# Mutating a minibinder against a GCN5-related N-acetyltransferase

The target was a GCN5-related N-acetyltransferase from Desulfovibrionaceae.

Target sequence: MPSLTLRDKARPDDVEAVARILATANAFTPAEIDVARELVQENLAKGAAASGYHLLFAEAEGEVRGYVCYGPDACSDGACHLYWIAVDAAARGQGLARRLLDAACEAIRLAGGRKLYAETSSTEPYAAARGFYEHSGFTCEARLAEFYRPGDDKLIYVRSLMR

Starting binder sequence: DAEAEARRKMESQLRILKEFVDRNPTRVLAGVPGATSASVEALPNEDDPSDPRFRVIYYGPGFTTSVIIDQAEYKLILREFAASHRGI

Predicted complex (target, then binder):
Amino acid sequence: MPSLTLRDKARPDDVEAVARILATANAFTPAEIDVARELVQENLAKGAAASGYHLLFAEAEGEVRGYVCYGPDACSDGACHLYWIAVDAAARGQGLARRLLDAACEAIRLAGGRKLYAETSSTEPYAAARGFYEHSGFTCEARLAEFYRPGDDKLIYVRSLMR
Amino acid sequence: DAEAEARRKMESQLRILKEFVDRNPTRVLAGVPGATSASVEALPNEDDPSDPRFRVIYYGPGFTTSVIIDQAEYKLILREFAASHRGI
Repeated sequence: MPSLTLRDKARPDDVEAVARILATANAFTPAEIDVARELVQENLAKGAAASGYHLLFAEAEGEVRGYVCYGPDACSDGACHLYWIAVDAAARGQGLARRLLDAACEAIRLAGGRKLYAETSSTEPYAAARGFYEHSGFTCEARLAEFYRPGDDKLIYVRSLMR
Repeated sequence: DAEAEARRKMESQLRILKEFVDRNPTRVLAGVPGATSASVEALPNEDDPSDPRFRVIYYGPGFTTSVIIDQAEYKLILREFAASHRGI
């Protein structure tokens, strides 16, 4: 496995790097990829604190192989959202997403965060995401029936950071 | 080129708003009683290209009306989209 480093300072080239990573996943609409770009752009323009979008990038041989975006909930004391976690298709199955998540959780804990929330769908296209959360220390705390549309529930996963 | 970059960002924001409306038809239509459909268009700001606005147009029996979305409102939608997207 190539040597990996984690970087917490966004660069302008990261805007298109996240878009490239998400495009290889073949599970995201163009608008969803545009959201991911804009979260990085907000971080670049305002910094993590003012934007509310914190970023970590995993690099190997000068190339971004994965990233995580997270940030505090504006209306809670110590709850955080996992906005995005994605790895290059070629890097999947090698524990990179878990490394990014663990680094994000440690950063959140050190900043006083207590819980990390992730939301996903009950439908088949999101089975891999559900499996990832279930094997990464998350518990499914809520199921909101047909939240997105009939047959498509919202699942709310939480990982406690104060155990 | 600053003007071209601002246009590309506005177009990206329009795609995001259109998808938000498409995913949330009941919620969007509830904002205007009697509306049966809605659409979104961009309102470029030639005096300040970094501050485009958007118009949500509502259609109903015998009427058409609209609401303007400014950048501050757009950013709230962006955060909601980011927090509630369906996962990895």

All structures and binding outcomes described here were predicted by computation, and none was measured.

## Step 1: S12K, Q13Y and R23Y

In the binder's first helix, S12 touched target D34, Q13 hydrogen-bonded to target E38, and R23 formed a salt bridge with target E32. With all three mutated, predicted affinity fell, and the starting design was retained.

K12 gained a salt bridge to target E38 and Y13 kept the hydrogen bond, but Y23 only grazed the target, and binder Y74 lost its hold on E38. These losses may have outweighed the new charge pair.

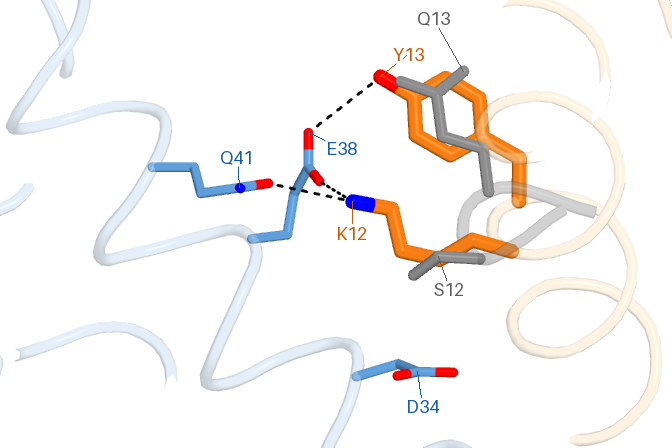
S12K and Q13Y near target D34, E38 and Q41, with old side chains in gray, new ones in orange and target residues in blue. These views use one predicted model apiece and draw its polar contacts as dashes; the text counts only contacts that most of the models share.

## Step 2: R79F, F81Y and H85F

In the binder's third helix, R79 lay against target Y53 and hydrogen-bonded to the backbone of S51, while F81 touched target E32 and V35. Binder H85, in the following loop, touched target W84 and bonded to the backbone of Y83. The combined mutations lowered predicted affinity and were discarded.

F85 reached target F28, E32 and W84, but neither new phenylalanine could supply the old side-chain hydrogen bond, and Y81 lost E32. Extra aromatic contact apparently did not compensate.

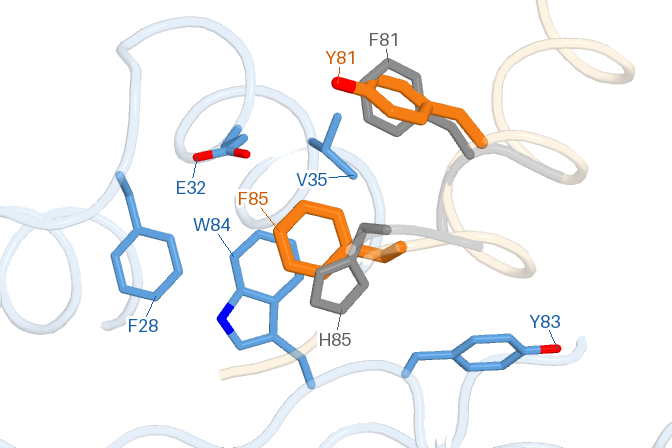
H85F and F81Y among target F28, E32, V35, Y83 and W84.

## Step 3: R15A, R79A and F81L

Binder R15, in the first helix, formed a salt bridge with target D34. It was shortened together with R79 and F81, which touched target Y53 and V35, respectively. Predicted affinity fell sharply, and the variant was dropped.

The binder could no longer be placed reliably on the target. Removing charge and bulk from both contacting helices probably cost too much, though no single mutation could be blamed.

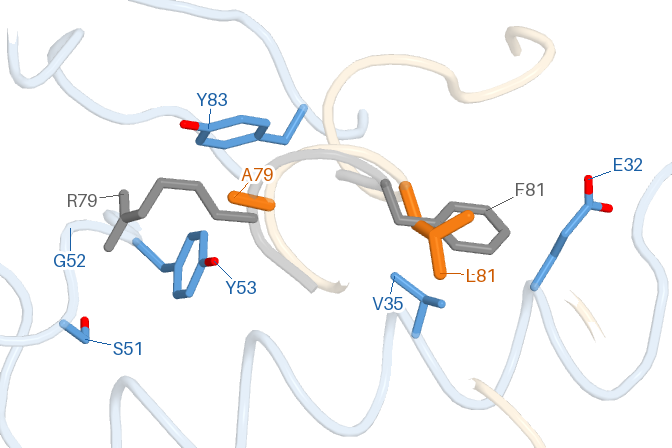
R79A and F81L near target E32, V35, S51, Y53 and Y83.

## Step 4: G87H

G87, in the binder's terminal loop, only brushed target F28, E119, T120, Y126 and Y133. Histidine left predicted affinity essentially unchanged and was not adopted.

H87 hydrogen-bonded to target Y133, while binder R86 lost its backbone bond to target T120. The gain and loss may have canceled.

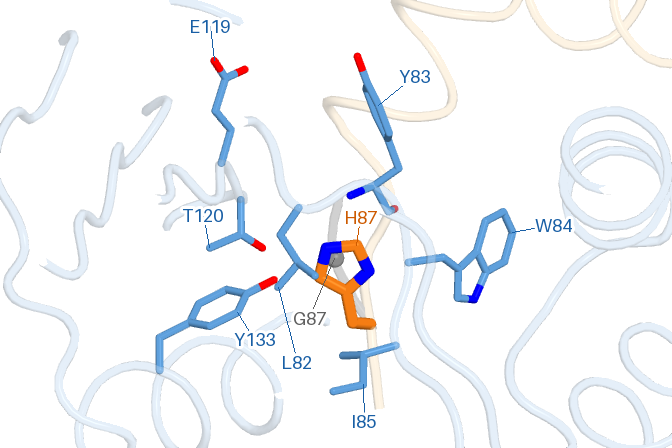
G87H near target W84, E119, T120 and Y133.

## Step 5: I16R, K75Y and R79I

I16, in the binder's first helix, rested against target D34 and V35. In the third helix, K75 formed a salt bridge with target E42, and R79 contacted target S51 and Y53. A large fall in predicted affinity followed, so the starting design remained the best design so far.

No dependable binding arrangement emerged. Plausibly, replacing a nonpolar contact with a charge while removing polar partners elsewhere disrupted the fit.

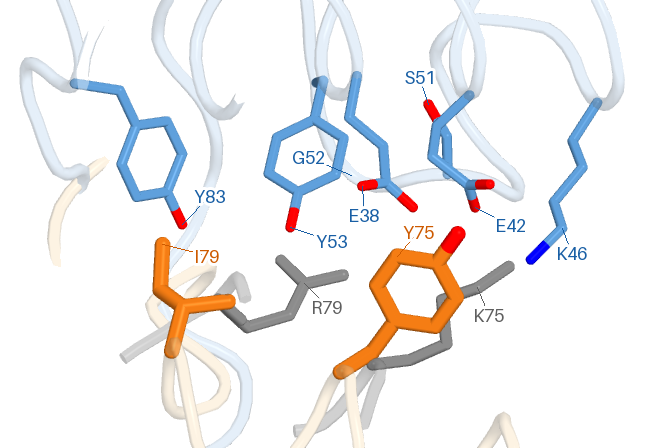
K75Y and R79I, laid onto the earlier design's pose, near target E42, K46, S51 and Y53.

## Step 6: R27P, Y59H and A83K

R27, in the binder's second helix, and Y59, in its second strand, had no lasting target contacts. A83, in the third helix, touched target Y83. Predicted affinity rose, and all three mutations were carried forward.

The longer K83 reached target H81 as well as Y83. Binder A82 and H85 gained hydrogen bonds to target W84 and Y133, respectively, although binder R86 lost its bond to T120. The third helix may have seated better, but P27 and H59, still without steady contacts, could have contributed indirectly.

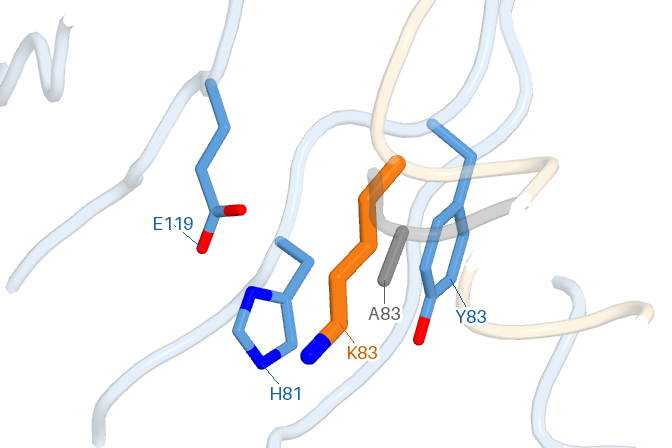
A83K beside target H81, Y83 and E119.

## Step 7: I88L

In the best design so far, the binder's terminal I88 only skimmed target I85, A86, R92, A97 and A128. Predicted affinity held level with leucine, so isoleucine stayed.

L88 settled against target F132. This chain end seemed to accept either hydrophobic shape.

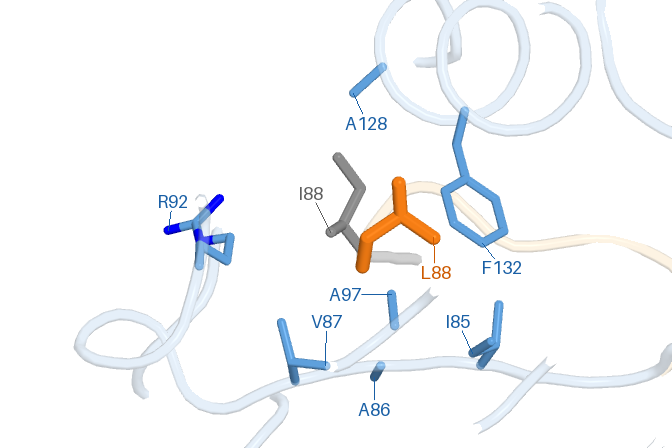
I88L near target I85, A86, A128 and F132.

## Step 8: R15F, I16R and A82G

Binder R15 paired with target D34, and I16 touched target D34 and V35. A82, in the binder's third helix, lay against target L39 and Y83, with a backbone hydrogen bond to W84. Mutating all three made predicted affinity fall steeply, and none was kept.

The complex had no trustworthy predicted arrangement. Possible causes included the lost salt bridge, arginine crowding a nonpolar contact and glycine loosening the helix.

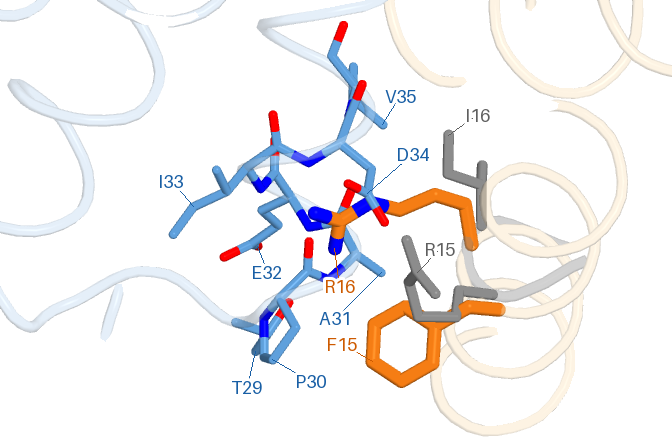
I16R and R15F, laid onto the earlier design's pose, near target A31, D34 and V35.

## Step 9: I16V

Binder I16, against target D34 and V35, was shortened by one carbon. There was no appreciable change in predicted affinity, and I16 was retained.

V16 preserved those contacts, and binder S84 gained a hydrogen bond to target Y148. Like isoleucine, valine branches at the beta carbon, which may have preserved the local fit.

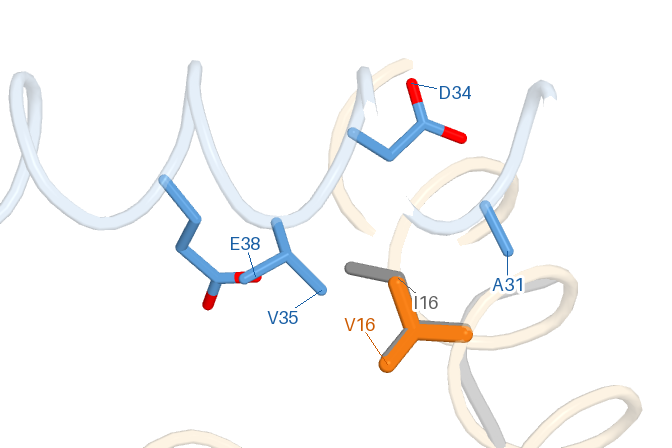
I16V beside target A31, D34, V35 and E38.

## Step 10: I16R, Y74N and A82F

Binder I16 touched target D34 and V35. In the third helix, Y74 lay against target E38 and hydrogen-bonded to it, while A82 nestled against target L39 and Y83. Predicted affinity fell a long way, and the variant was set aside.

The binder shifted position. R16 took over the salt bridge to target D34 from R15, N74 lost steady contact, and binder K75 parted from target E42. F82 now touched target E32 and V35, suggesting that its ring might not have fitted alanine's space, although the mutations' effects could not be separated.

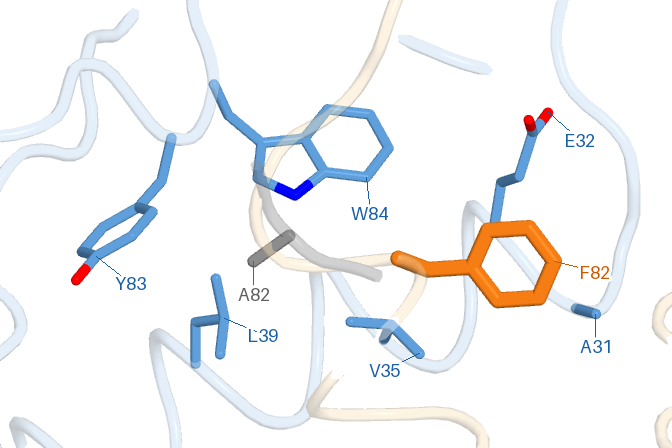
A82F among target E32, V35, L39, Y83 and W84.

## Step 11: I16L

Binder I16, resting on target D34 and V35, was exchanged for its isomer. Leucine lowered predicted affinity and was not carried forward.

L16 kept V35 but lost D34. Binder E19 also stopped resting against target T29, and binder H85 lost its bond to target Y133. Since valine had been tolerated, branching near the backbone seemed to matter more than size.

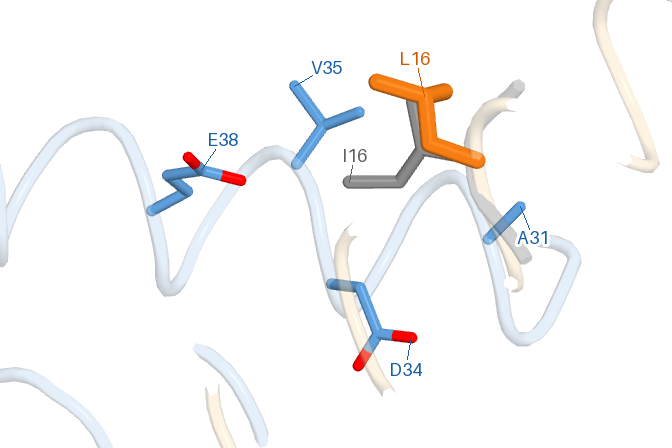
I16L beside target A31, D34, V35 and E38.

## Step 12: R86M

In the best design so far, R86 of the binder's terminal loop formed a salt bridge with target E32, hydrogen-bonded to the backbone of A27, and touched F28, P125 and Y126. With methionine, predicted affinity fell, so arginine stayed.

M86 moved to target I85, A129, F132 and Y133, and binder H85 lost its bond to Y133. These hydrophobic surroundings suited methionine but apparently could not make up for the lost polar interactions.

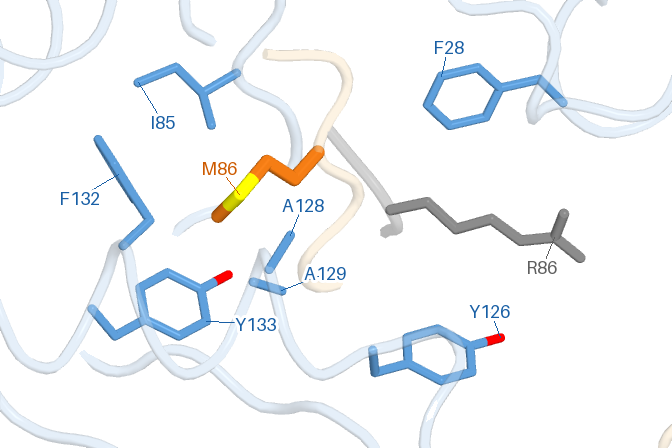
R86M near target F28, I85, Y126, A129, F132 and Y133.

## Step 13: P52F

P52 sat in a binder loop with no persistent target contact. Predicted affinity stayed about the same with phenylalanine, and proline was kept.

F52 found no steady partner either, probably because it lay too far from the interface.

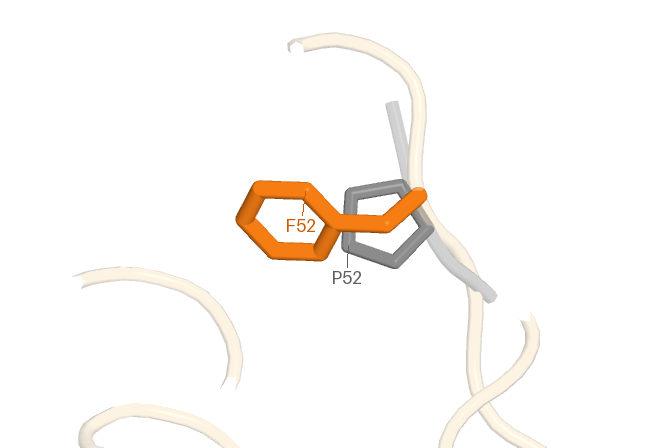
P52F, with no target residue close enough to be drawn.

## Step 14: K75Y

Binder K75, in the third helix, formed a salt bridge with target E42 but also lay near the positive target K46. This mutation alone brought predicted affinity down and was discarded.

Y75 still touched E42 but could not pair with its charge, and binder E19 lost its hydrogen bond to target T29. The salt bridge was probably worth more than relief from repulsion by K46.

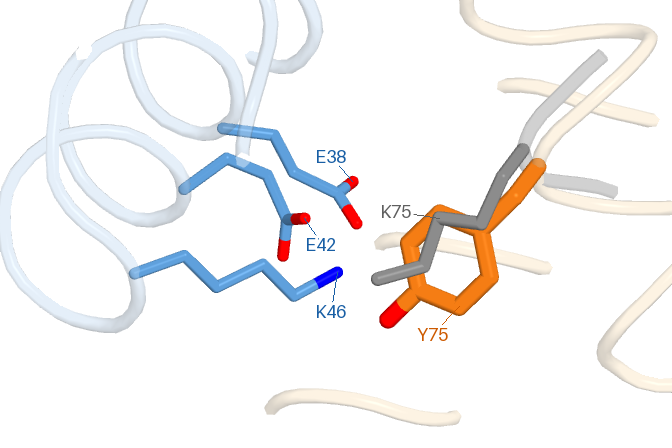
K75Y near target E38, E42 and K46.

## Step 15: D22E

D22, late in the binder's first helix, made no steady target contact. Glutamate raised predicted affinity, making this variant the best design so far.

The backbone of E22 hydrogen-bonded to target R149, while binder N24 and P25 settled against target Y148 and R149, respectively. Glutamate favors helices more than aspartate does and may have positioned this segment better. The side chain's own contacts did not explain the gain.

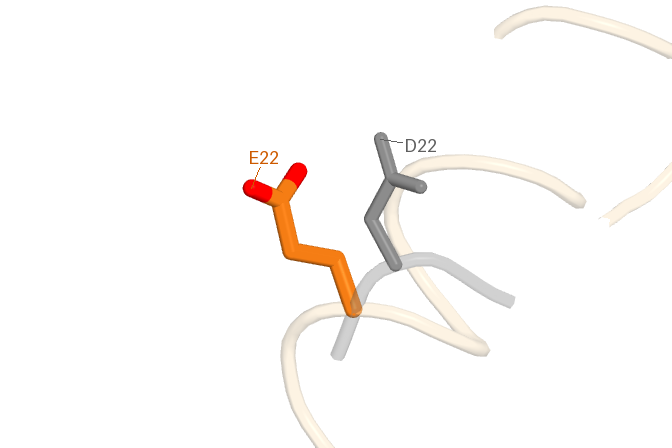
D22E, with no target residue close enough to be drawn.

## Step 16: L78R

L78, in the binder's third helix, lay against target V35, E38 and L39. Predicted affinity rose with arginine, and the mutation was kept.

R78 gave up L39 but still touched V35 and formed salt bridges with target E38 and E42. Binder Q13 lost its bond to E38, while binder S12 gained one to target D34. Arginine probably suited this mixed surface because its hydrocarbon stem could cover valine while its charged tip reached the glutamates.

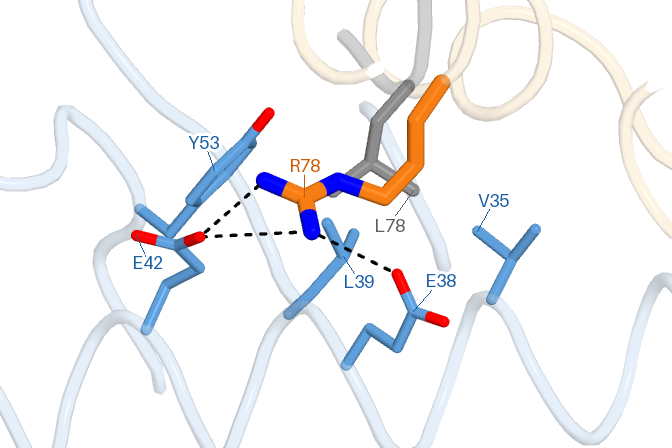
L78R among target V35, E38, L39, E42 and Y53.

## The resulting design

The best design overall carried D22E, R27P, Y59H, L78R and A83K. Its predicted affinity was far above that of the starting design, and its interface was modelled with confidence.

Final binder sequence: DAEAEARRKMESQLRILKEFVERNPTPVLAGVPGATSASVEALPNEDDPSDPRFRVIYHGPGFTTSVIIDQAEYKLIRREFAKSHRGI

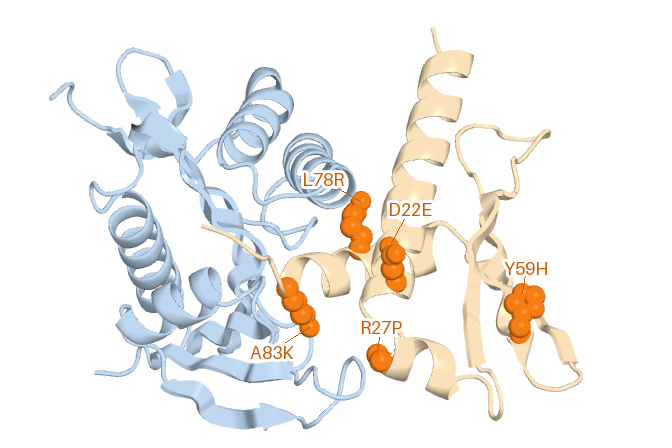
The whole final complex, with the target in pale blue, the binder in pale orange and the side chains that differ from the start as orange spheres.

## What this target wants from a binder

The predictions favored positive side chains along the target's acidic helix. Single mutations supported arginine at binder position 78, against target E38 and E42, lysine at 75, against E42, and arginine at 86, against E32. Binder R15 and R23 also paired with target D34 and E32, respectively, but were only mutated in combinations.

Around target V35, the predictions favored a beta-branched hydrophobic residue, isoleucine or valine, at binder position 16. Less directly, they supported keeping binder F81 against V35, Y74 against E38, and a small alanine at 82 beside target Y83 and W84. Binder R79, K83 and H85 extended the interface over target Y53, H81, Y83, W84 and Y133. Glutamate was preferred to aspartate at binder position 22, with the stretch through P27 lying along target F147 to R149.

The predictions argued against leucine at binder position 16 and against exchanging the charges at 75 or 86 for tyrosine or methionine. Every combination that introduced R16 or removed R79 also lost predicted affinity, though neither change was tested alone. The mutations tried at binder positions 52, 87 and 88 offered no clear predicted gain.